# Side-chain changes at a nanobody interface with an ArsR-family regulator

The surface covered by the binder was formed by several helices and by loops near the N-terminus of the target, an ArsR-family DNA-binding transcriptional regulator from Actinomycetes. Every structure and binding outcome described here was computed, not measured.

Target sequence: MTATDPRLRAMAHPVRLRMLSLMWSAPLSAAELARELDISHALASQHLRKLDTAGFVELVEVRAHRGGRERRYRTVRGTPLSDEQVGTPLVAESLAHNLRERAARRTRATAGVTTDAELWVAPEVWDDVRQRLAALMADLHDAAQVPHAPGTVRVGTTLMAFLLDEPTPAQSSRA

Starting nanobody sequence: EVQLVESGGGLVQAGGSLRLSCVASGIDMSLNLVAWYRQPPGNERDWVATIFLGYPEYADSVKGRFTVSRDNAKNTLYLQMNSLEPEDTATYYCWDFDSDIWGQGTLVTVSS

Predicted complex (target, then binder):
Amino acid sequence: MTATDPRLRAMAHPVRLRMLSLMWSAPLSAAELARELDISHALASQHLRKLDTAGFVELVEVRAHRGGRERRYRTVRGTPLSDEQVGTPLVAESLAHNLRERAARRTRATAGVTTDAELWVAPEVWDDVRQRLAALMADLHDAAQVPHAPGTVRVGTTLMAFLLDEPTPAQSSRA
Amino acid sequence: EVQLVESGGGLVQAGGSLRLSCVASGIDMSLNLVAWYRQPPGNERDWVATIFLGYPEYADSVKGRFTVSRDNAKNTLYLQMNSLEPEDTATYYCWDFDSDIWGQGTLVTVSS
């Protein structure tokens, strides 16, 4: 559409958002990502290169292995994108896609959290809630173990929470 | 090698219709934001339509006349252009947001 920060371009993709999540708690290779995401190795490698070029992942290990070398990457903490850039429609659409895909795979008859709200609260209430939500998600990320670790459950989460603009009333049509 | 190849352009009378195609190779467009742009003779490229994850958007000048769609199995983006006007005369390009790759373009000429 328009000229866009290459880092936003790299992040605003459903597959790459899932890759960033998978590489959070442990380094993974393109082959492991391909298997986990059920995509081709070539496609996983392409996505991984885009994330690496944009600075979202870092190479942490290169192993010599049968048939060549295996590169393993992890997600870098502290994204260089601003809150305004993350809040763009491109990111929202990517998250909505992932939400739909994750919801289709929800384990039936298990506890979960579902909320949908448009609320009016005092500004200081919103600031407190926003910070607590961020901290809660950070705790979840910090507790994450390698994929399929024994004794773990697979949890899907997708979260956006933000202030809404107030529309300007149509004066002449209402008077 | 990543390539986008447009086709389907040509000469058409005002009020007519054309369907443009853009075939991608070297990438899978299925989850990408993809768009149509056009460049009228002697002018800059103008945005025409975007489709992302099944959600199309259109420039005001083409709403109701043009429809963007894609066939993920064929890795192909389409632009159905109806009720064409001489002002629609342009070279039409497809663009993939993810790769920032443009096609070579296909010329549409609408005669009065």

The starting nanobody, of 112 residues, could not be placed on the target with confidence. Each mutant was built from, and compared with, the baseline, meaning the best design up to that point. Changes always refer to the binder, whose numbering is sequential rather than an antibody scheme.

## 1. G26→Y, D28→Y, L31→F and D100→N

Three aromatic residues entered CDR1, and an amide replaced an acid in CDR3, all at positions without established contacts. The mutant was predicted to grip the target less firmly than the baseline. It too lacked a reliable pose, so no structural reason could be given.

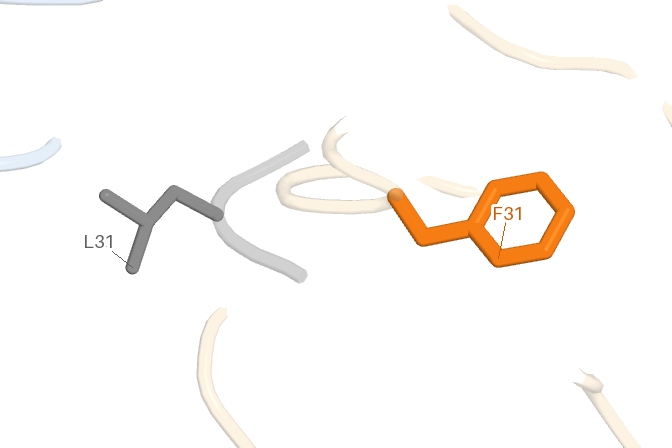
L31→F, with the old binder laid onto the new pose, shows the old side chain in gray and the new in orange, while no target residue (blue in these close-ups) lies near enough to be drawn. In every panel, a dashed line is a polar contact in that particular model; some don't hold up in repeat predictions, and the text doesn't count them.

## 2. F97→E

Glutamate replaced a CDR3 phenylalanine that had no defined partner. Predicted affinity improved greatly, and this mutant became the baseline. A confident pose emerged, with E97 forming a salt bridge to the target's R9. Pairing with this arginine probably anchored the loop in a way that an uncharged ring could not.

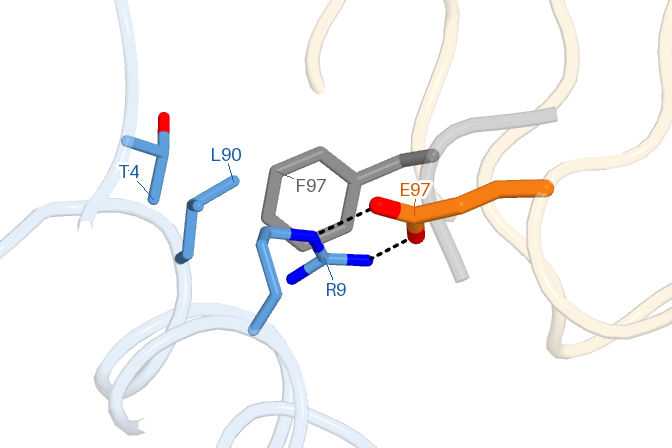
F97→E is shown with target residues T4, R9 and L90.

## 3. L31→F, L33→Q, E57→V and D98→T

In CDR1, L31 had made a backbone hydrogen bond to the target's H13 and lain against its H97, while L33 rested on R9. E57 of CDR2 grazed the target's M1, and D98 of CDR3 engaged its H13, R16 and K50. With all four changed, modelled binding weakened sharply. The pose became uncertain, perhaps because the salt bridge from D98 to R16 was removed, although no single change could be blamed.

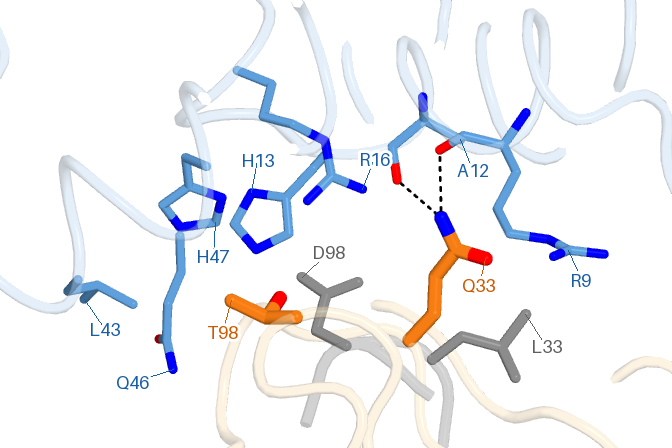
D98→T and L33→Q are shown with target residues including R9, H13 and R16.

## 4. E57→Y

Tyrosine replaced the glutamate that only brushed the target's M1. The change appeared to hurt predicted binding. Y57 reached the target's L90, but L33 lost its contact with R9, and D98 its hydrogen bond to H13. The larger ring may have shifted the binder, at a cost elsewhere.

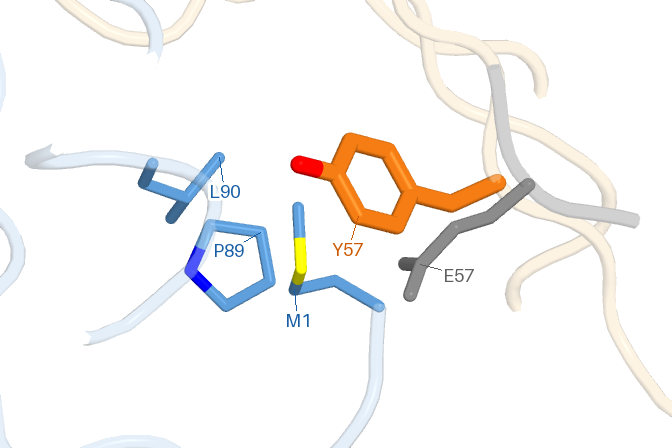
E57→Y is shown with target residues M1, P89 and L90.

## 5. L53→Y, G54→R, E97→Q and D98→E

In CDR2, L53 had packed against the target's P14 and E93, with G54 just reaching E93. E97 and D98 held the salt bridges to its R9 and R16. The resulting binder had a far weaker predicted grip, and no dependable pose. Neutralising E97 was a plausible cause, though the other changes could have contributed.

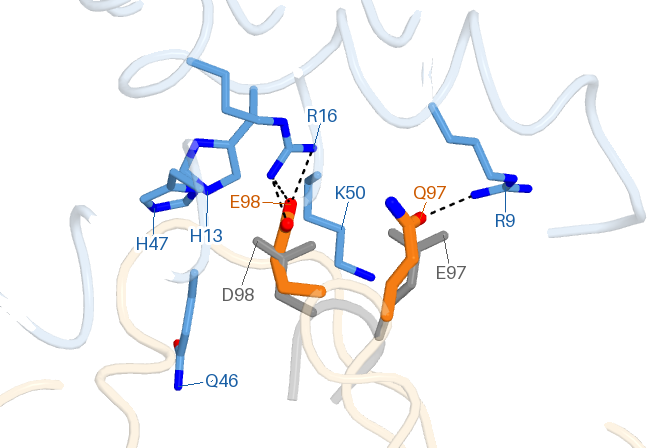
D98→E and E97→Q are shown with target residues including R9, R16 and K50.

## 6. F52→P and L53→F

Both CDR2 residues had lain against the target's P14 and E93, and F52 also met L90. Computed affinity worsened greatly, and the binder could no longer be placed reliably. Proline removes the aromatic surface and restricts the backbone, either of which might have disturbed the loop, but its effect was not isolated.

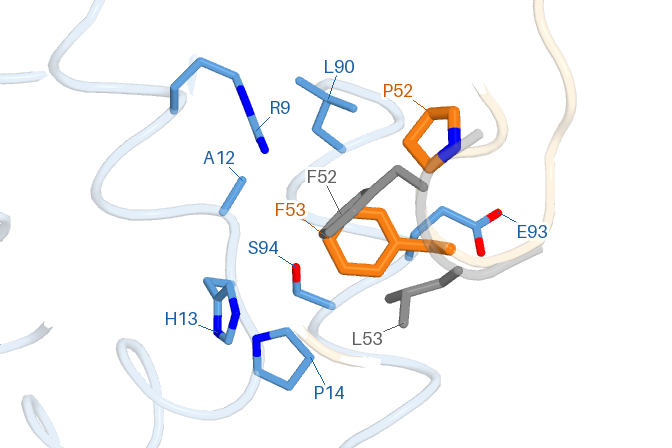
F52→P and L53→F, laid onto the earlier design's pose, are shown with target residues including P14, L90 and E93.

## 7. G54→T

Threonine replaced the glycine at the edge of the target's E93. Contact with the target was predicted to strengthen, and the change was carried forward. T54 hydrogen-bonded to E93 through both backbone and side chain, suggesting that a small hydroxyl donor suited this carboxylate.

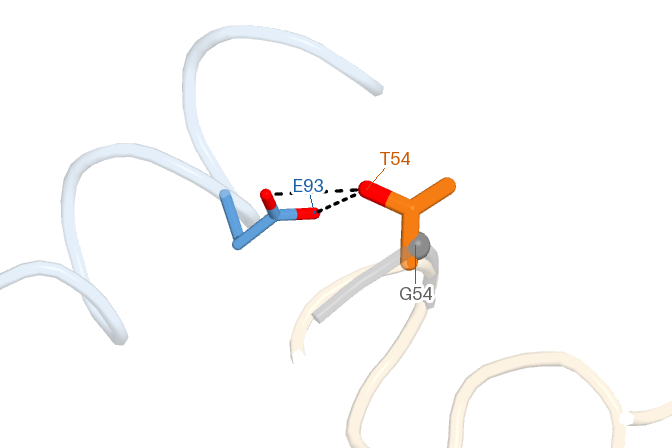
G54→T is shown with target residue E93.

## 8. F52→I, L53→Y, E57→Q and E97→S

F52 and L53 had together covered the target's A12, P14, L90 and E93, while E57 skimmed T2 and E97 paired with R9. The combination seemed to harm modelled binding severely. No credible pose remained, consistent with losing the salt bridge, the ring at position 52, or both.

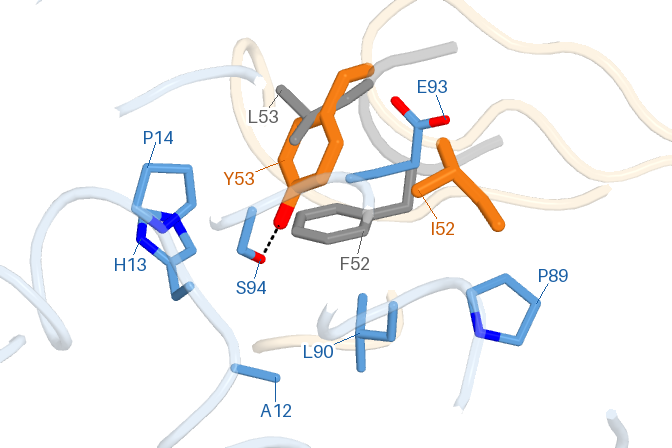
F52→I and L53→Y are shown with target residues including A12, P14, L90 and E93.

## 9. N32→D and L53→F

N32 of CDR1 had hydrogen-bonded to the target's H13, and L53 had rested on its P14 and E93. This mutant was expected to hold the target less firmly. Both new residues kept those contacts, and new polar links formed, including a salt bridge from D98 to the target's R9. However, F52 and T54 both lost their hold on E93, which may have outweighed the gains.

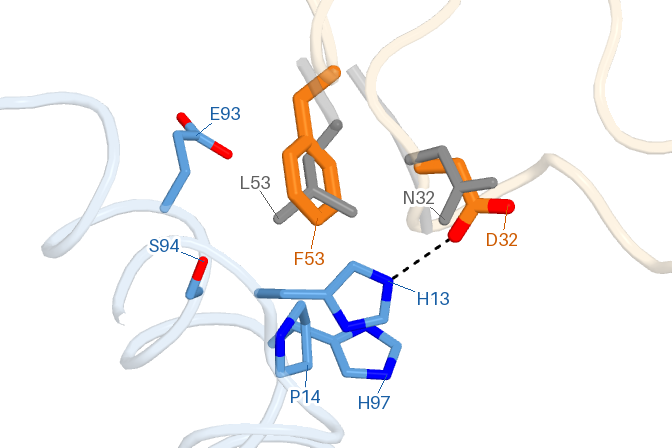
N32→D and L53→F are shown with target residues including H13, P14 and E93.

## 10. L53→F and S99→L

The same change at L53, beside the target's P14 and E93, was combined with one at S99, a CDR3 residue that scarcely met the target's Q46. Predicted affinity fell steeply. F53 kept the leucine's partners, and the backbones of L99 and E97 bonded to Q46 and K50 respectively. F52 and T54 again disengaged from E93, a possible cause, although the contacts did not explain the size of the fall.

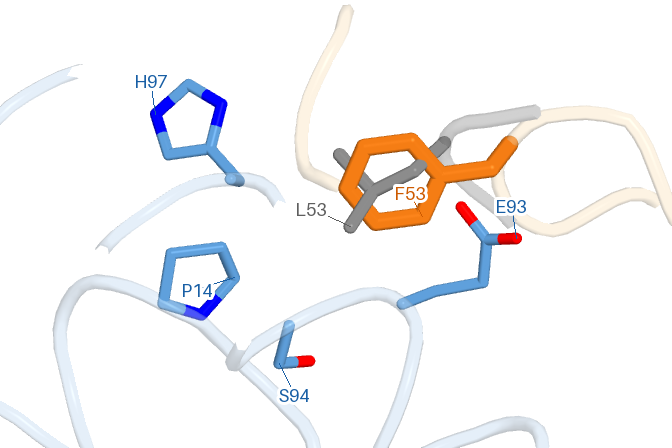
L53→F is shown with target residues P14, E93, S94 and H97.

## 11. L53→F and P56→T

Here the change at L53 was paired with one at P56, a CDR2 residue with no stable target contact. Modelled binding strengthened, and both changes entered the baseline. F53 extended from the target's P14 and E93 to its H97, while T54 kept its hydrogen bonds and F52 lost contact with A12. T56 made no lasting contact, so removing the proline may have helped indirectly, by letting the loop accommodate the ring.

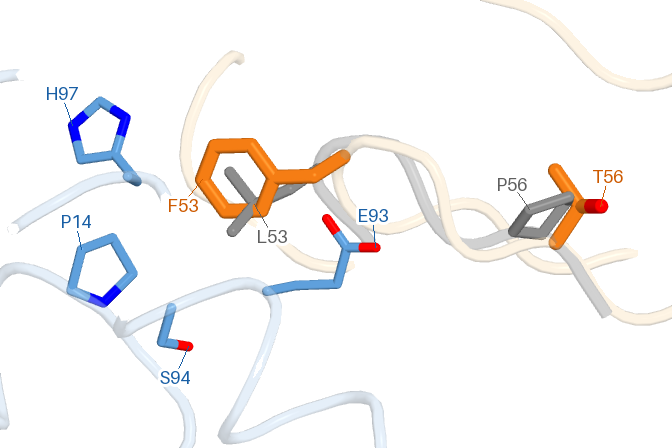
L53→F and P56→T are shown with target residues P14, E93, S94 and H97.

## 12. E97→F

The glutamate paired with the target's R9 was returned to phenylalanine. The reversal appeared highly damaging to predicted binding. F97 still lay against R9 but could not form a salt bridge, which implied that charge mattered more here than packing.

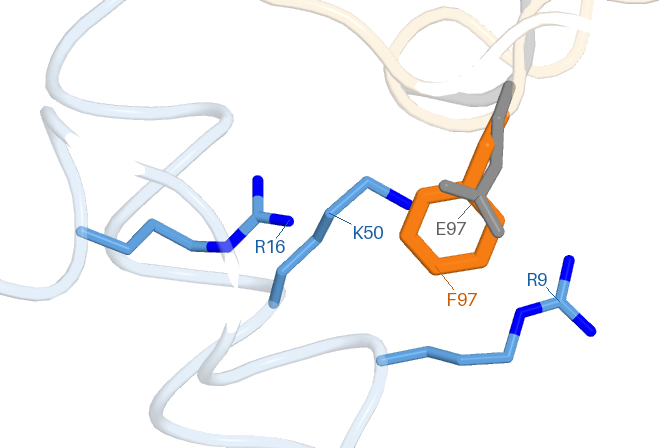
E97→F is shown with target residues R9, R16 and K50.

## 13. N32→D, V34→L, Y55→L and S99→L

N32 had bonded to the target's H13, and V34, also in CDR1, had no steady partner. Y55 of CDR2 had covered the target's P89, L90 and E93, while S99 grazed Q46. The mutant was predicted to grip more firmly, and all four changes were kept.

D32 retained its bond, L34 stayed clear of the target, and L99 lightly touched L43 and Q46. L55 kept the tyrosine's partners and added the target's M1, whose backbone also bonded to E57. L31 gained packing on H13, and T54 on E93, although W47 left M1 and hydrogen bonds from D98 and the T54 backbone were lost. A closer fit around the target's N-terminus may have helped, but the credit could not be divided.

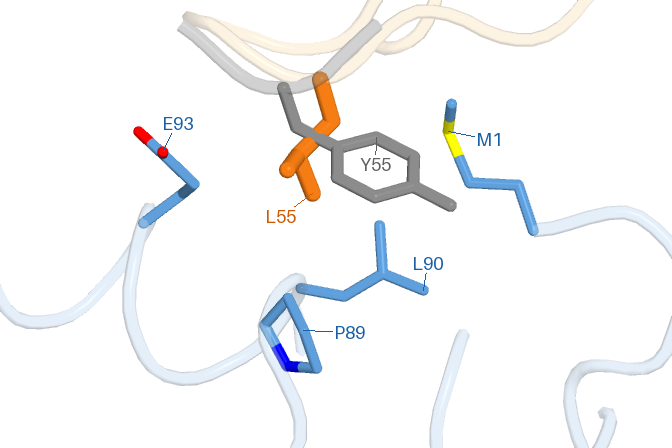
Y55→L is shown with target residues M1, P89, L90 and E93.

## 14. F53→V and E97→H

F53 had spanned the target's P14, E93 and H97, and the binder's E97 had engaged R9 and, through its backbone, K50. Computed affinity dropped markedly. V53 reached only E93, while the new histidine packed against and hydrogen-bonded to R9 without a salt bridge. Reduced bulk and lost charge were both plausible causes.

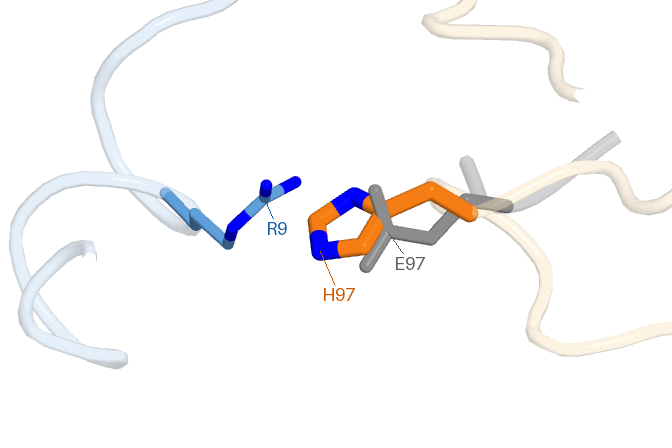
E97→H is shown with target residue R9.

## 15. D32→Y, T50→L, F53→L and E57→V

D32 had bonded to the target's H13, and F53 had covered its P14, E93 and H97. In CDR2, T50 and E57 lay against M1, with E57 also bonding to the backbone of M1 and T2. With these changes, predicted binding weakened greatly and the pose became unreliable. The loss of hydrogen bonds at positions 32 and 57 offered one untested explanation.

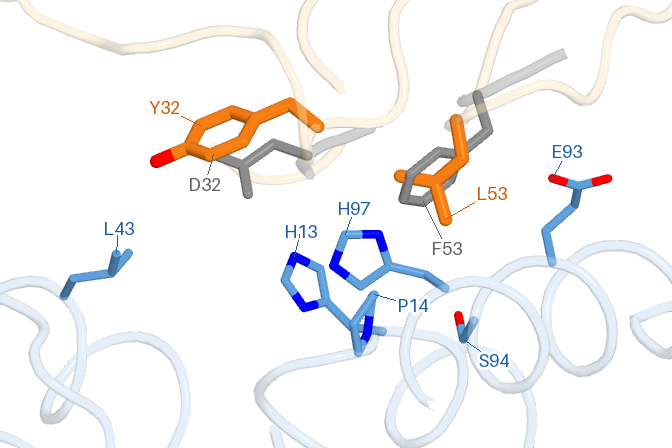
F53→L and D32→Y are shown with target residues including H13, P14, E93 and H97.

## What the predictions favored

Mutant 13 was the best design overall, with a confidently modelled interface and far stronger predicted binding than the start. It carried N32→D, V34→L, L53→F, G54→T, Y55→L, P56→T, F97→E and S99→L.

Final nanobody sequence: EVQLVESGGGLVQAGGSLRLSCVASGIDMSLDLLAWYRQPPGNERDWVATIFFTLTEYADSVKGRFTVSRDNAKNTLYLQMNSLEPEDTATYYCWDEDLDIWGQGTLVTVSS

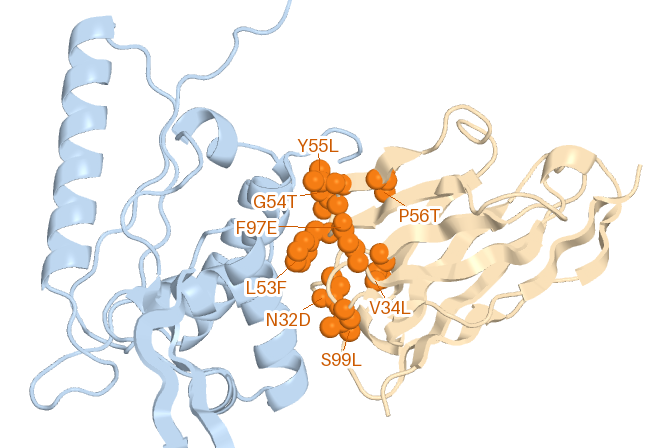
The final complex shows the target in pale blue, the binder in pale orange, and side chains that differ from the start as orange spheres.

The predictions favored an acidic CDR3 facing the target's basic residues. E97 paired with R9 and had the clearest support, while D98 paired with R9 and R16, and D100 with K50. In CDR2 they favored hydrophobic side chains at positions 52, 53 and 55, covering the target's M1, P14, P89, L90 and H97, with a small hydrogen-bond donor at 54 for E93. In CDR1, leucines at 31 and 33 packed around the target's H13 and R9, and a small polar residue at 32 bonded to H13.

The predictions argued against removing the charge at position 97 or placing tyrosine at 57. Replacements of F52 or D98 also fared badly, though only in combinations. Context mattered: F53 helped only in a mutant that also carried T56, and D32 and L99 each appeared in both weaker and stronger predicted binders. The models favored added bulk in CDR2 only when T54 stayed bonded to the target's E93.